A nanobody against a KfrB domain-containing protein

The target is a KfrB domain-containing protein from Neisseria gonorrhoeae, possibly one domain of it. The site combines several strands with proline-containing loops, offering mostly nonpolar surface with polar patches.

Target sequence: MEAEKQRVLVLNKQHLFETEKDGKWITQAVKPAPANMKPGIYLLHTAKSPQDSVRYEGQIVFQNDSYVYQKTRQSIVTYPCPLSAPVPSVGEVV

Starting nanobody sequence: EVQLVESGGGLVQAGGSLRLSCAASGSISSAEAVGWYRQAPGKQRVVVASINSGGGTYYSNSVKGRFTISRDNAKNTVYLQMNSLKPEDTAVYYCWLLGRGFTLYWGQGTQVTVSS

The two are predicted to dock like this:
């Protein structure tokens, strides 16, 4: 049994968070997409932890209670950052 | 650059307690967040607990109610009090700091082994 896969779809100016269940993608949340976020598929489950002390540049594409996800040119990087503090919004380039 | 050094790990019987410490070479009060990862053998590193600049805390469901994160900004030190330890808590525990610009730092880790 594999862990549940997660992705964001950006379509028609909407930001869809989806999880995979029993071979099907299920939409869990829909929000307006930031204007500067390109349409497409962002595979969150492929995210990697950053290398120690390395700064990455890219757009924040998703965040939850414990992680923030950043799309770089090559991959998605995830950071441990709780939402209860001021953190970059989805769409911000950091 | 920030350096982090963890201490306080060791071998403990199930039901016991340990307190981990993490000394930071830079100011933790200016960090976006600080916290702890753990990595069990053969598994990916996961967030255990964190505390942000505003004092908000996060705990994974597996440790909620048993672990307490705290910090001492004057000493640049982060703590993890681990109570009611279980064998499944066995892992290398890493302190981490997320600085400005979203640069993540972590230490070399400290081994926690919980025997049944």
């Amino acid at each position: 049994m594999e862990a549940e896969k997660q992705r964001v779809l950006v379509l028609n100016k909407q930001h869809l968070f989806e999880t995979e269940k029993d071979g099907k993608w299920i939409t869990q949340a829909v929000k307006p997409a930031p204007a500067n976020m390109k349409p497409g598929i962002y595979l969150l489950h492929t995210a990697k932890s950053p290398q120690d002390s390395v700064r990455y540049e890219g757009q924040i594409v998703f965040q939850n209670d414990s992680y923030v996800y950043q799309k770089t040119r090559q991959s998605i990087v995830t950071y441990p950052c709780p939402l209860s503090a001021p953190v970059p919004s989805v769409g911000e380039v950091v | 650059e920030v350096q982090l050094v963890e201490s306080g790990g060791g071998l403990v019987q199930a039901g016991g307690s340990l307190r981990l410490s993490c000394a930071a070479s830079g100011s933790i009060s200016s960090a976006e967040a600080v916290g702890w990862y753990r990595q069990a053998p053969g598994k990916q590193r996961v967030v255990v607990a964190s505390i942000n600049s505003g004092g908000g805390t996060y705990y994974s469901n597996s440790v909620k109610g048993r672990f307490t994160i705290s910090r001492d900004n004057a000493k640049n030190t982060v703590y993890l009090q681990m109570n009611s330890l279980k064998p499944e808590d066995t892992a290398v525990y890493y302190c981490w700091l997320l600085g400005r610009g979203f640069t993540l730092y972590w230490g070399q880790g400290t081994q926690v082994t919980v025997s049944s």

Nothing here is measured: the structures and all effects on binding are predicted. Numbering runs sequentially along each chain, without an antibody scheme.

Initially, the binder's CDR3 lies against target Y79, P80 and the loop from P50 to S53, while CDR2 meets target S66 and P82. Each variant is made from the baseline, the best design so far.

Benchmarked against the starting baseline, the F102Y/L104V variant ranks lower for predicted binding. In CDR3, F102 originally packs against target V68, Y79, C81 and P88, while L104 touches target P50 and P80. An added hydroxyl or a shortened side chain could disturb this nonpolar fit, but the variant has no reliable pose to inspect.

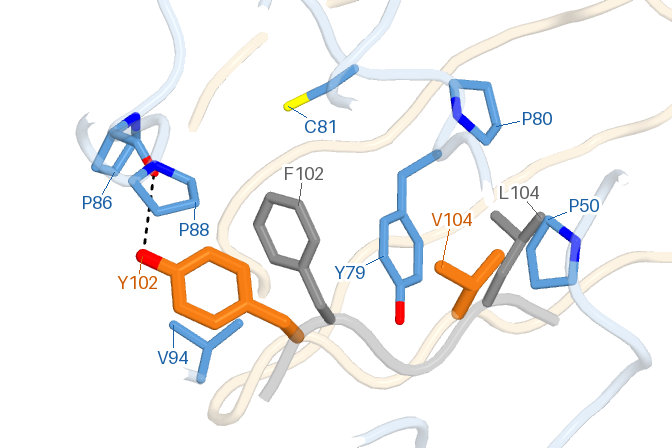
F102Y/L104V near target P50, Y79, P80 and P88, with old side chains gray, new ones orange and target residues blue. These views use one predicted model apiece and draw its polar contacts as dashes; only those that persist from model to model count as bonds in the text.

E32Y, in the binder's CDR1, takes predicted binding down from the baseline. The glutamate only grazes target P86. The tyrosine variant cannot be placed with confidence, so its contacts offer no explanation.

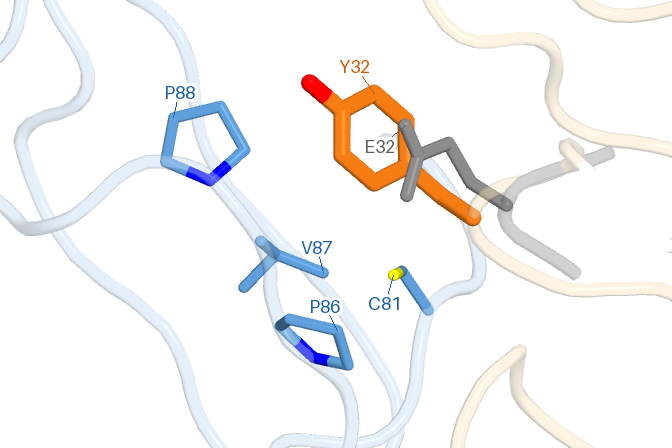
E32Y beside target P86, V87 and P88.

According to the prediction, T103Y/L104I/Y105I makes the binder worse at holding the target. All three original CDR3 residues meet target S53, L104 through a backbone-to-backbone hydrogen bond. Reshaping this stretch may upset that pairing, although the new pose is too uncertain to tell.

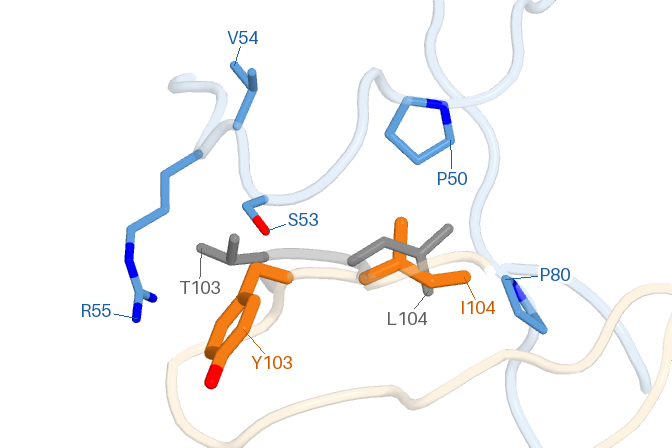
L104I and T103Y near target P50, S53, R55 and P80.

Against the baseline, E32Y/Y58L/T103I ranks higher for predicted binding and is carried forward. Y32 now packs on target P86, V87 and P88, a natural surface for an aromatic ring. In CDR2, L58 keeps target S66 and exchanges D65 for P82, while I103 adds target R55 to its contact with S53. Broader nonpolar packing plausibly helps, but no mutation can be credited separately, and E32Y alone ranked lower.

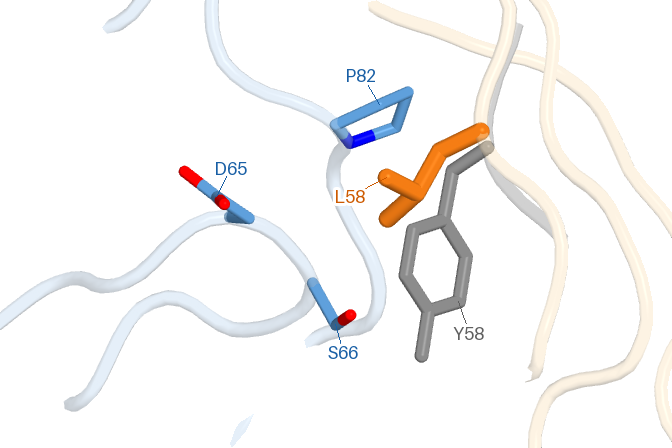
Y58L among target D65, S66 and P82.

With Y32Q/I103N, predicted binding falls below the new baseline. Q32 trades the ring's packing for a hydrogen bond to the backbone of target P86. N103 scarcely reaches target R55, and neighboring L104 loses its backbone bond to target S53. Polar amides seem poor replacements for this packing, even though binder S50 gains a hydrogen bond elsewhere.

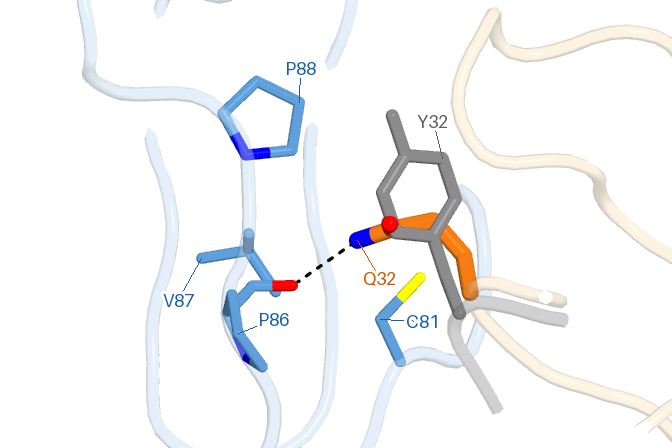
Y32Q beside target P86, V87 and P88.

The prediction has F102L holding the target better, and it becomes the baseline. The phenylalanine touches target I60, V68, Y79, P88 and V94, whereas leucine keeps only Y79 and V94. A smaller, more flexible side chain may settle into this hydrophobic patch with less strain.

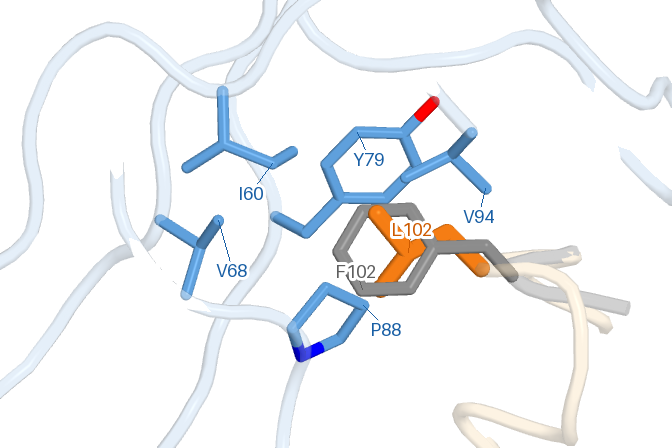
F102L among target I60, V68, Y79, P88 and V94.

Compared with the baseline, G54A/R100P ranks far lower for predicted binding. Neither position, in CDR2 and CDR3 respectively, touches the target consistently before or after. Yet binder N52 loses target P82, and I103 and Y105 lose their packing on target S53. Both mutations restrict backbone freedom, so altered loop shape is a plausible cause.

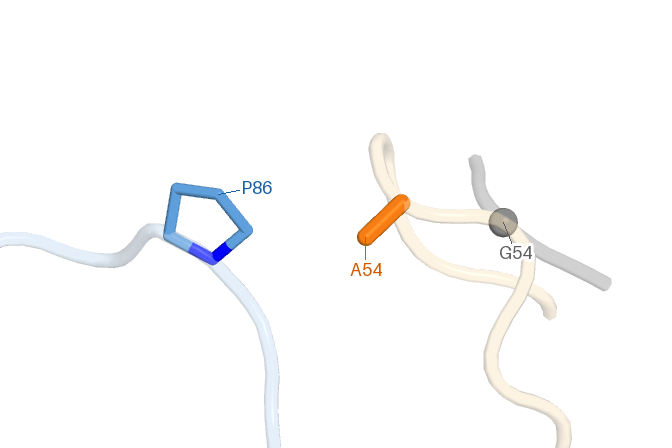
G54A, shown with target P86.

S53N/W96Y on the binder sends predicted binding far below the baseline. Binder residue 53, in CDR2, remains marginal, brushing target A85 as well as P86. At the base of CDR3, Y96 packs on target P80 as tryptophan did and adds a hydrogen bond to its backbone, but L104 loses contact with that proline. The larger indole may support the surrounding packing better, though the mutations are not tested separately.

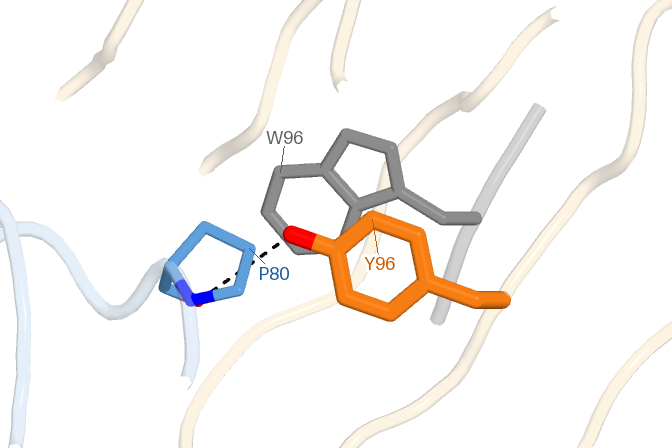
W96Y against target P80.

In the model, I51P/N52L/G56P leaves the binder much worse at holding the target. L52 keeps asparagine's contact with target P82 but loses A85 and the hydrogen bond to the L83 backbone, which a leucine side chain cannot make. Positions 51 and 56 had little contact to lose, but prolines there may distort CDR2.

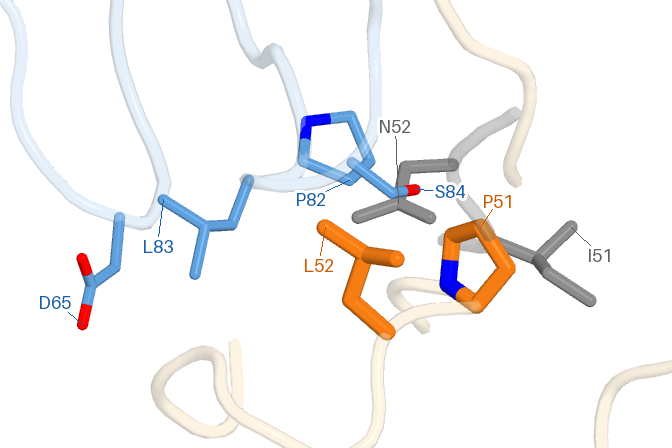
N52L and I51P near target P82, L83 and S84, with the old binder laid onto the new pose.

Set against the baseline, S50G/G101P ranks higher for predicted binding and is kept. Removing the serine side chain in CDR2 loosens its contact with target P82, which binder W96 now reaches and N52 leaves. P101 packs on target R55, which glycine only brushed. Glycine at 50 may make room while proline steadies CDR3, but their shares of the gain are unknown.

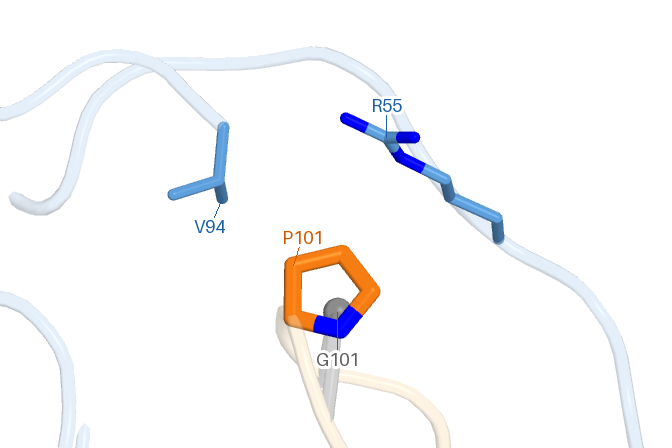
G101P near target R55 and V94.

For Y32F/I103V/L104F, predicted binding is far down on the new baseline. F32 and V103 retain their predecessors' partners, and F104 keeps target P50, P80 and the backbone bond to S53 while adding Y79. These contacts do not explain the drop, although crowding by the larger ring at 104 is conceivable.

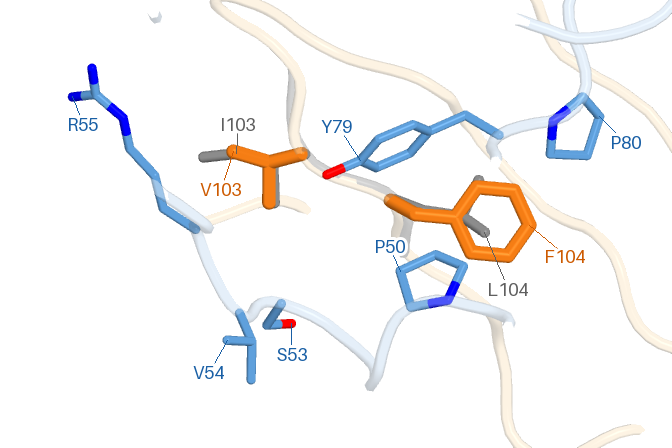
L104F and I103V near target P50, S53, R55, Y79 and P80.

By the prediction, L58I/L102R makes the binder much worse at holding the target. The leucines had packed on target S66 and P82, and on Y79 and V94, respectively. No dependable pose emerges, but placing arginine's charge in a hydrophobic patch is a likelier cause than the subtler change to isoleucine.

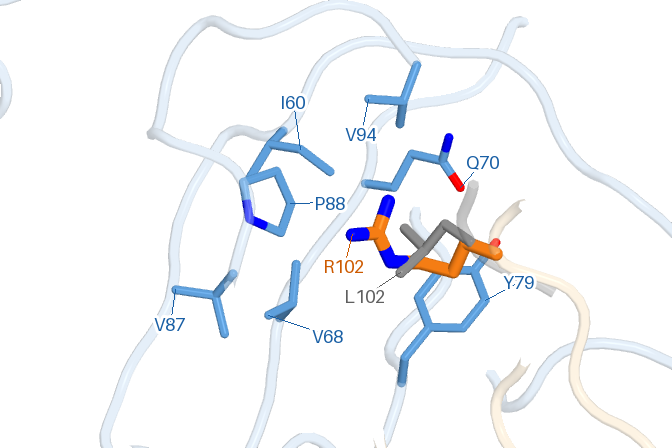
L102R near target I60, V68, Y79 and V94.

Relative to the baseline, P101V ranks lower for predicted binding. Valine hardly touches target R55, where proline packed, and adjacent L102 loses target V94. This single mutation suggests that the proline ring both supplies a contact and positions its neighbor.

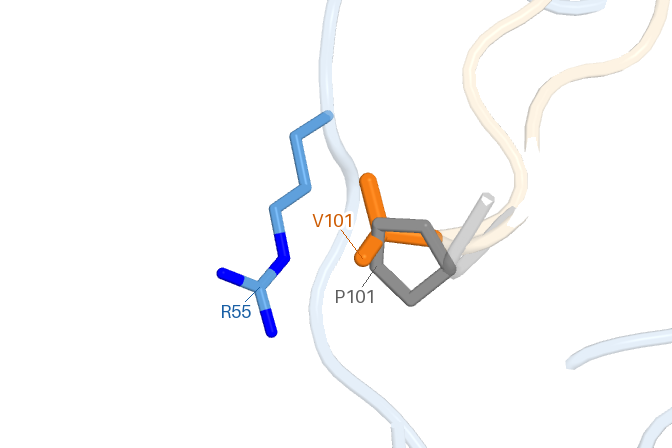
P101V beside target R55.

G50S/L102M/Y105H brings predicted binding down from the baseline. The restored serine packs on target P82 again, and W96 loses that contact. M102 keeps target Y79 but exchanges V94 for P88, while H105 retains tyrosine's packing on target S53 and adds a hydrogen bond. That bond evidently does not offset the combined changes.

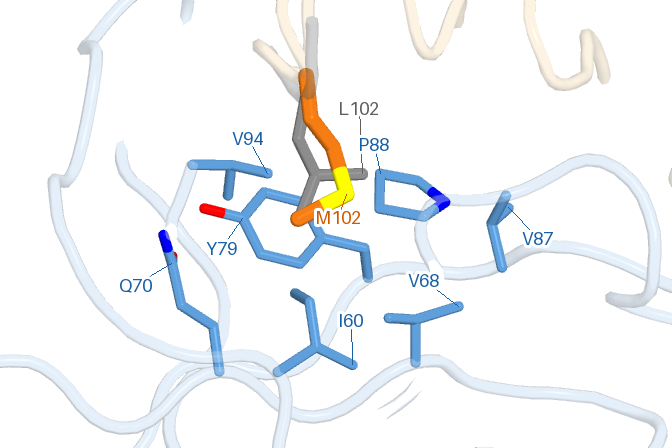
L102M among target Y79, P88 and V94.

According to the prediction, the reversion L102F makes the binder far worse at holding the target. The ring regains target I60, V68 and P88 alongside Y79 and V94, while binder W96 loses target P82. Leucine is thus preferred in two backgrounds despite touching less, which suggests that the ring shifts the wider interface unfavorably.

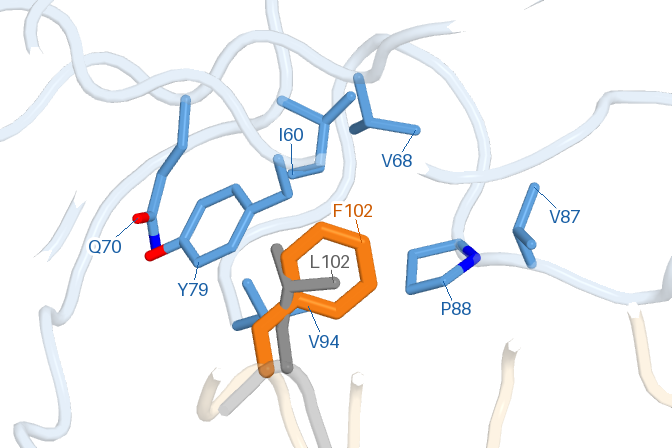
L102F among target I60, V68, Y79, P88 and V94.

Benchmarked against the baseline, L98S ranks far lower for predicted binding. This CDR3 leucine packs on target Y79, whereas serine hydrogen-bonds to the backbone of target P80, and binder W96 again loses target P82. A small polar group probably cannot replace the hydrophobic bulk here.

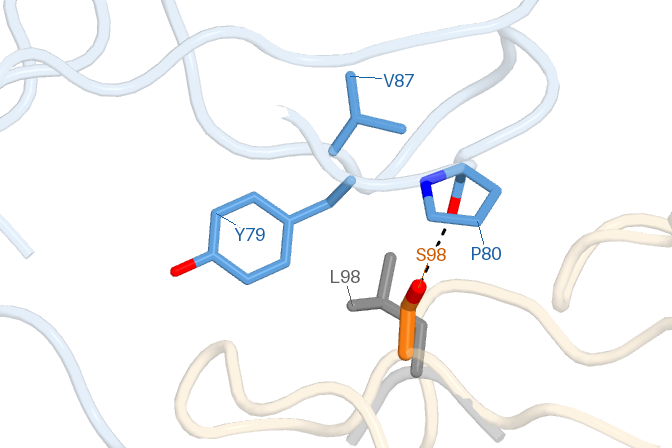
L98S near target Y79, P80 and V87.

The best design carries E32Y/S50G/Y58L/G101P/F102L/T103I. It ranks far above the start for predicted binding, and its interface is modelled with confidence.

Final sequence: EVQLVESGGGLVQAGGSLRLSCAASGSISSAYAVGWYRQAPGKQRVVVAGINSGGGTLYSNSVKGRFTISRDNAKNTVYLQMNSLKPEDTAVYYCWLLGRPLILYWGQGTQVTVSS

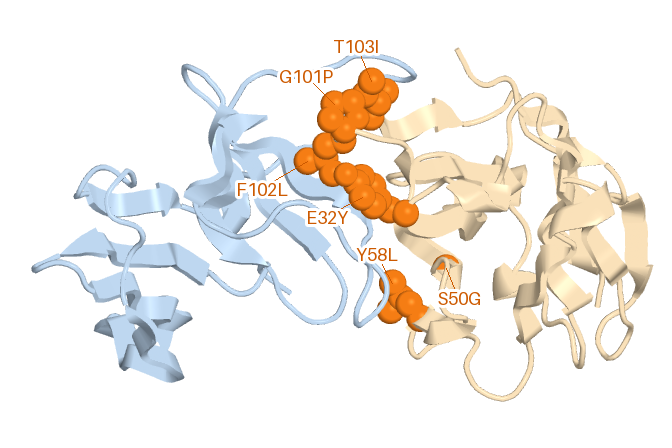
The whole final complex, with the target pale blue, the binder pale orange and side chains that differ from the start as orange spheres.

For this target, the predictions favor closely fitted nonpolar packing, led by CDR3. Single mutations give the clearest support to binder L98 against target Y79, P101 against R55, and the moderately sized L102 against Y79 and V94.

With less direct evidence, they favor binder W96 over target P80 and P82, with glycine at 50, and leucine at 104 between target P50 and P80. Binder L58 suits target S66 and P82, and I103 suits target S53 and R55. Y32 covers target P86 to P88, but appears useful only in combination. The preferred design also keeps hydrogen bonds from binder N52 to the target L83 backbone, between the backbones of binder L104 and target S53, and between the backbone of framework residue W106's contact region and target D52.

The predictions disfavor an aromatic ring at binder position 102 and a small polar residue at 98. More tentatively, they argue against charge at 102, replacing L104, and restricting the backbone in CDR2 or at position 100. An extra contact or hydrogen bond is not enough to improve predicted binding, especially when existing packing is given up for it.